Biochemist: The target is a site-specific integrase from Burkholderia, or possibly one domain of it: MKFVRKPKGGTPRERVVSFDEEQRLYEGGAKLRNKLLCPAIEWAILSCMRQGEQFSMTWPNVNFEQRFVFLPMTKNGTARRVPMSLRMMEILGALTQRESDLVWEGLSIFAVQHAFRKLAASVDVIDAHWHDLRHTGVTRLLSKGLNPLEVARISGHRAVQMLFRYYHPSATDLAKKMDD

The starting minibinder is: MSREERRMERLLYFVGTLALRHGVEQSFSVAEDYLKAGTLSPDDYEIVKKGLEEVERKEKEEQ

Structural biologist: All structures and outcomes here are computed, not measured, and may not reflect real binding.

Biochemist: In the binder's first helix, F14 packs against target E90, G93 and A94, while K58 in the third has no steady contact. Do F14L and K58E together weaken or strengthen binding?

Structural biologist: They greatly strengthen predicted binding, making this mutant the incumbent, the design to build on. L14 keeps the same partners and E58 stays clear. Leucine may fit that helical surface better, but neither change is tested alone.

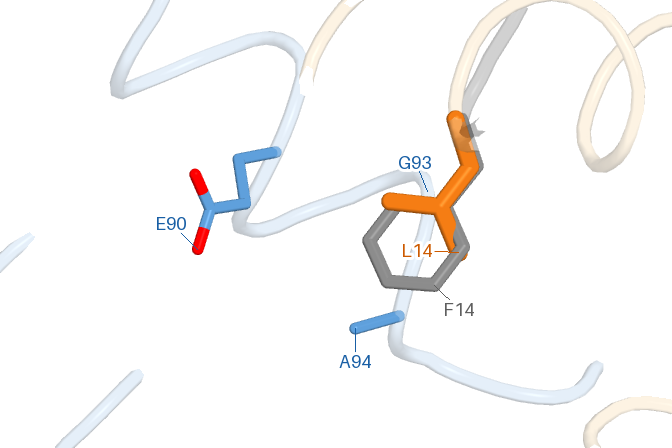
F14L beside target E90, G93 and A94, with the old side chain gray, the new orange and target residues blue. The close-ups each come from a single predicted structure, whose polar contacts are dashed; a bond that most other predictions lack is treated as absent in the text.

Biochemist: T17, in the first helix, rests on target L86, M89 and E90. Is T17Y worth it?

Structural biologist: Probably not; binding is predicted to fall steeply. The binder adopts another pose, with Y17 against target L142. The original site likely lacks room for the ring.

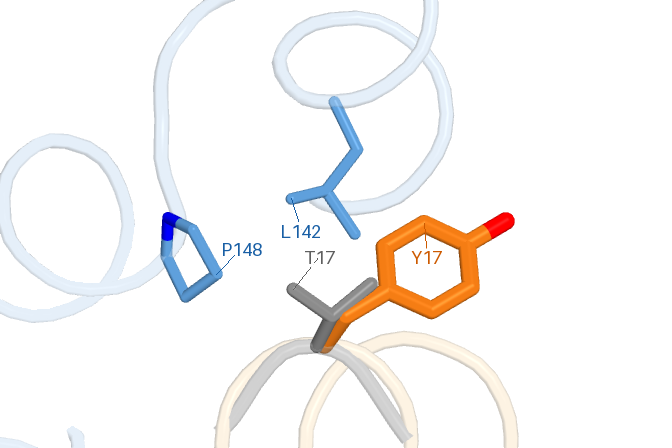
T17Y with target L142 and P148, the old binder overlaid on the new pose.

Biochemist: One turn earlier, Y13 lies against target F64, E65 and M89. Your verdict on Y13K?

Structural biologist: Very unfavourable in the prediction. The pose changes, putting K13 by target P148 and F164. Lysine presumably cannot replace a broad ring on the greasy F64 and M89.

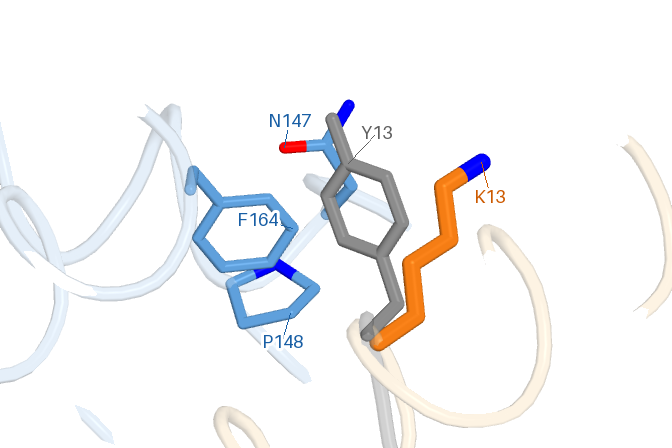
Y13K with target N147, P148 and F164, the old binder overlaid on the new pose.

Biochemist: R10, also in the first helix, packs against target W59, F64 and G93 and hydrogen-bonds to the backbone of G93 and L95. Does R10I weaken or strengthen binding?

Structural biologist: It sharply weakens modelled binding. I10 keeps the packing partners, but its hydrocarbon side chain cannot make those hydrogen bonds, which probably explains the drop.

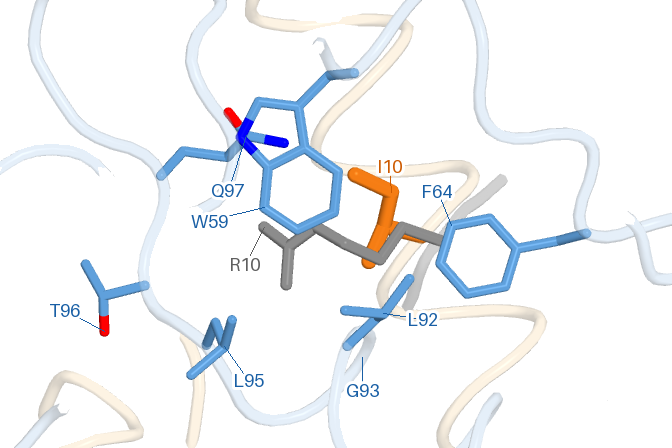
R10I among target residues including W59, F64, G93 and L95.

Biochemist: I47, in the third helix, has no lasting contact with the target. Is I47V worthwhile?

Structural biologist: Probably, yes. A gain is predicted, and this becomes the incumbent. V47 also stays off the target, so contacts don't explain it.

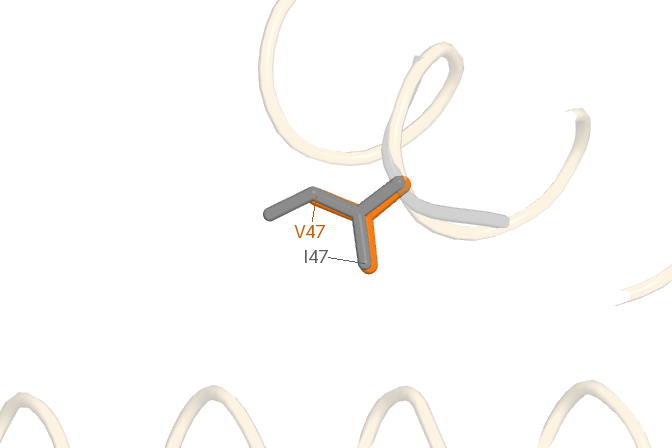
I47V, with no target residue close enough to draw.

Biochemist: R6, in the first helix, touches target P60 and now forms a salt bridge with D101. Y34, in the second, hydrogen-bonds to target R87 and E90 and packs against E90 and A94. How do you judge R6S with Y34L?

Structural biologist: Very unfavourable; the prediction finds no reliable placement for the binder. Serine lacks arginine's charge and leucine lacks tyrosine's hydroxyl, so either change could be responsible.

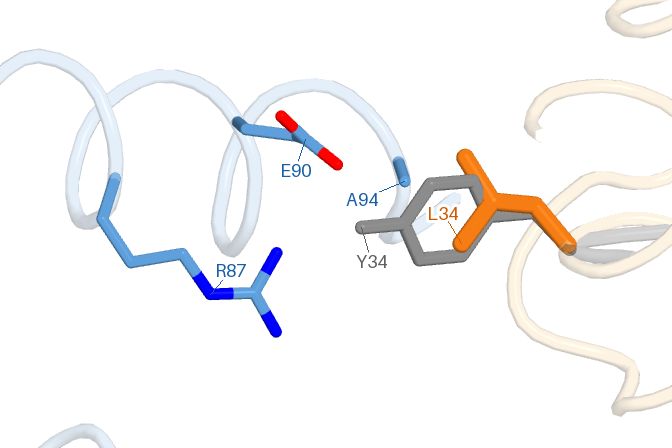
Y34L with target R87, E90 and A94, the mutant overlaid on the earlier pose.

Biochemist: L12, in the first helix, makes no consistent target contact. Does L12K weaken or strengthen binding?

Structural biologist: It strengthens predicted binding, and we carry it forward. K12 doesn't engage the target either, but binder E9 no longer sits close to the similarly charged target E65. Less repulsion may help.

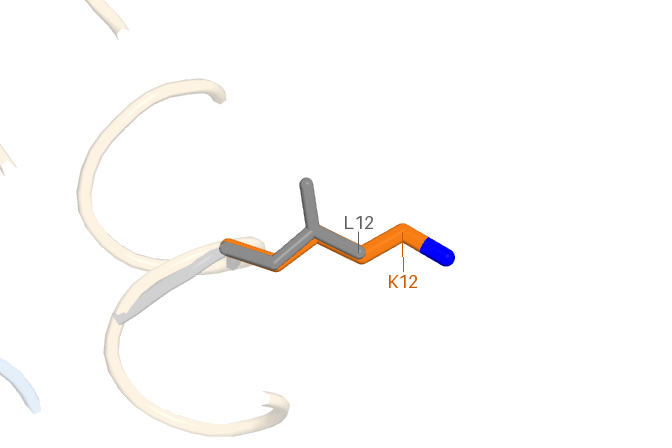
L12K, with no target residue near enough to show.

Biochemist: R10H alters the arginine bonded to the target's backbone, and A37G a second-helix residue that grazes target K35. Is the pair worth it?

Structural biologist: Probably not; binding is expected to fall. G37 still grazes K35. H10 keeps target W59 and F64 and bonds to Q97, but loses the backbone bonds. That may be the cost, though glycine could also loosen the helix.

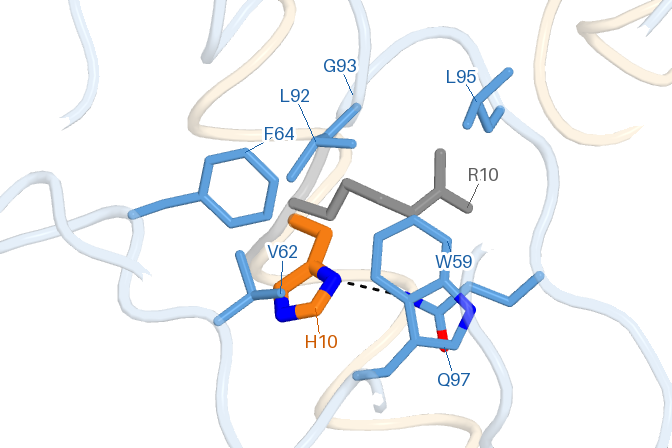
R10H among target residues including W59, F64 and Q97.

Biochemist: L14 sits on target E90, G93 and A94. What verdict would you give L14N?

Structural biologist: Strongly unfavourable, with no dependable binding pose predicted. Asparagine is near leucine in size but polar, suggesting this patch needs a hydrophobic partner.

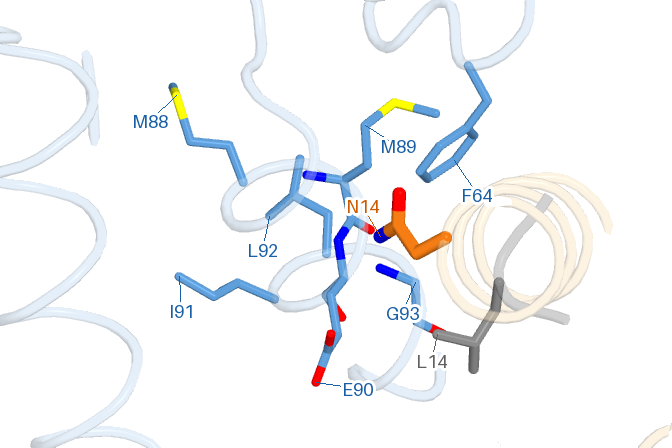
L14N near target M89, E90 and G93, the mutant overlaid on the earlier pose.

Biochemist: R10Q replaces the backbone-bonding arginine, and L20Y a first-helix leucine that just brushes target L86. Do they weaken or strengthen binding?

Structural biologist: They weaken it in the prediction, although Y20 packs against target L86 and Q10 bonds to Q97 and the backbone of L92, G93 and L95. Binder E9 again approaches target E65, and binder L40 loses its backbone bond to target A94. Those shifts may count, but I can't separate the two changes.

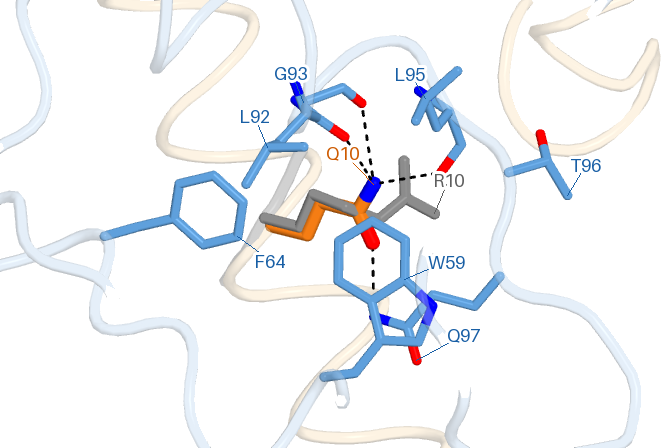
R10Q among target residues including L92, G93, L95 and Q97.

Biochemist: R21, in the first helix, touches target L86 and R87 and forms a salt bridge with E90. Is R21N worth making?

Structural biologist: Not for binding; little difference is expected, so the incumbent stays. N21 hydrogen-bonds to target E90 and the L86 backbone. Losing the salt bridge may be offset by removing a positive charge beside R87.

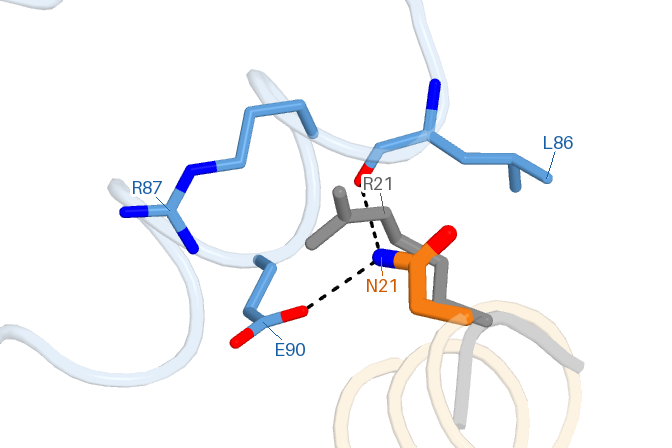
R21N beside target L86, R87 and E90.

Biochemist: And your verdict on R10P, where arginine spans target W59, F64 and the G93 and L95 backbone?

Structural biologist: Very unfavourable; predicted binding drops sharply. P10 touches target W59, F64 and R98 without hydrogen bonds, and binder R3 loses its hold on target Q97 through E99. Proline probably also distorts the helix.

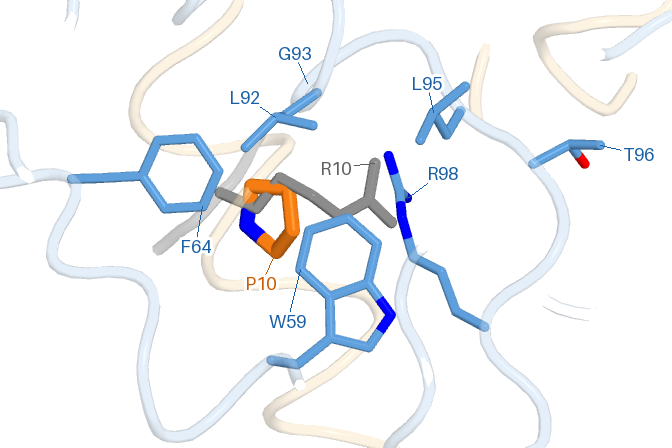
R10P among target residues including W59, F64 and R98.

Biochemist: L40, in a binder loop, packs against target A94 and bonds to it backbone to backbone. Does L40V weaken or strengthen binding?

Structural biologist: Neither; predicted binding is steady, and we keep leucine. V40 still touches A94 without the bond, which suggests that bond is dispensable.

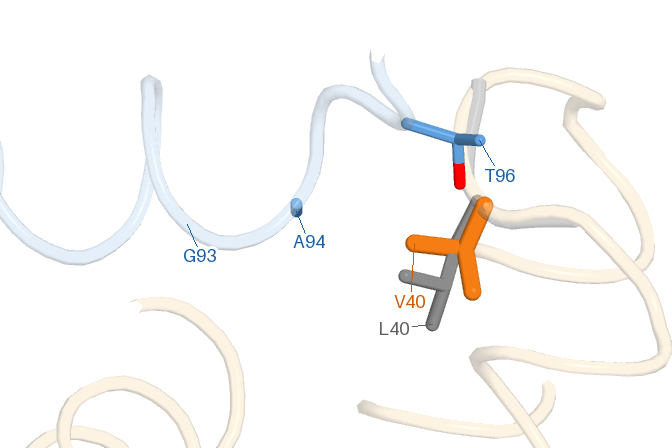
L40V beside target G93, A94 and T96.

Biochemist: Y34 bonds to target R87 and E90 and leans on A94. Is Y34R worth it?

Structural biologist: Probably not; a large loss is predicted, with no trustworthy pose. Arginine might pair with E90, but it lacks the aromatic ring and could repel R87. As with leucine here, losing tyrosine's blend of packing and bonding looks costly.

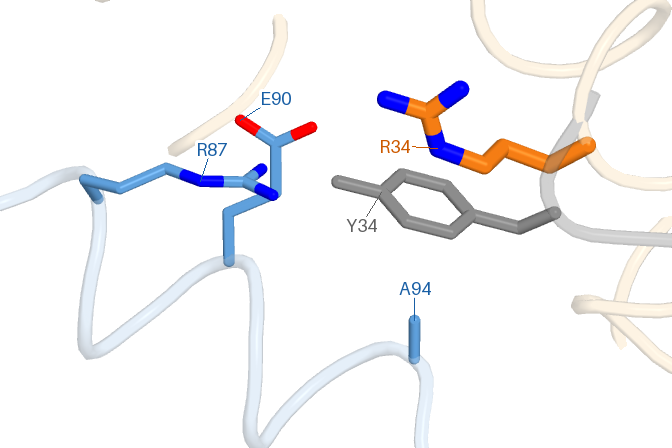
Y34R with target R87, E90 and A94, the mutant overlaid on the earlier pose.

Biochemist: R3, early in the first helix, touches target Q97 and bonds to the backbone of R98 and E99. Your verdict on R3K?

Structural biologist: Neutral; modelled binding is about flat, so the incumbent stands. K3 loses the E99 bond but keeps the other contacts, which apparently suffice.

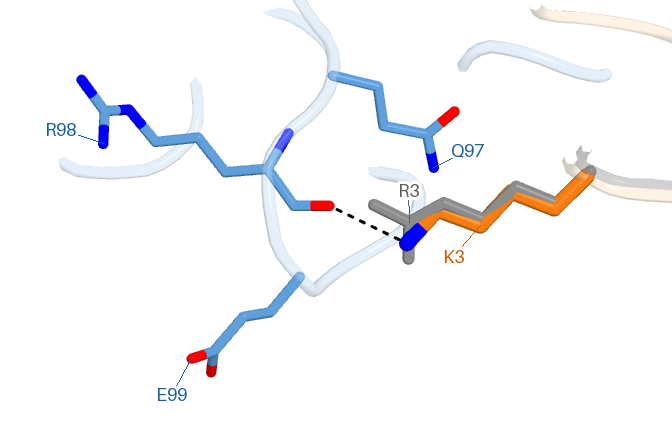
R3K beside target Q97, R98 and E99.

Biochemist: Which design is best overall?

Structural biologist: The one carrying L12K, F14L, I47V and K58E, predicted to bind far better than the start: MSREERRMERLKYLVGTLALRHGVEQSFSVAEDYLKAGTLSPDDYEVVKKGLEEVEREEKEEQ

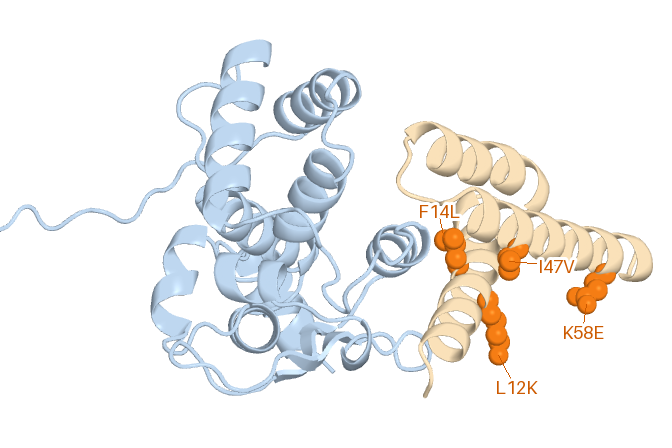
The final complex, target pale blue and binder pale orange, with changed side chains as orange spheres.

Biochemist: So what does this target want from a binder?

Structural biologist: The predictions favour a first helix with arginine at 10, reaching past target W59 and F64 to the backbone, and tyrosine at 13, covering F64 and M89. They favour hydrophobic leucine at 14 and compact threonine at 17 against the target helix around E90, with tyrosine at 34 bonding to R87 and E90.

Binder T39, S41 and D44 add hydrogen bonds to target T96, though their importance is untested. Position 3 tolerates lysine, 21 asparagine and 40 valine, while lysine at 12 and valine at 47 help without steady target contact. The predictions argue against isoleucine or proline at 10, lysine at 13, a polar residue at 14, bulk at 17 and giving up the tyrosine at 34.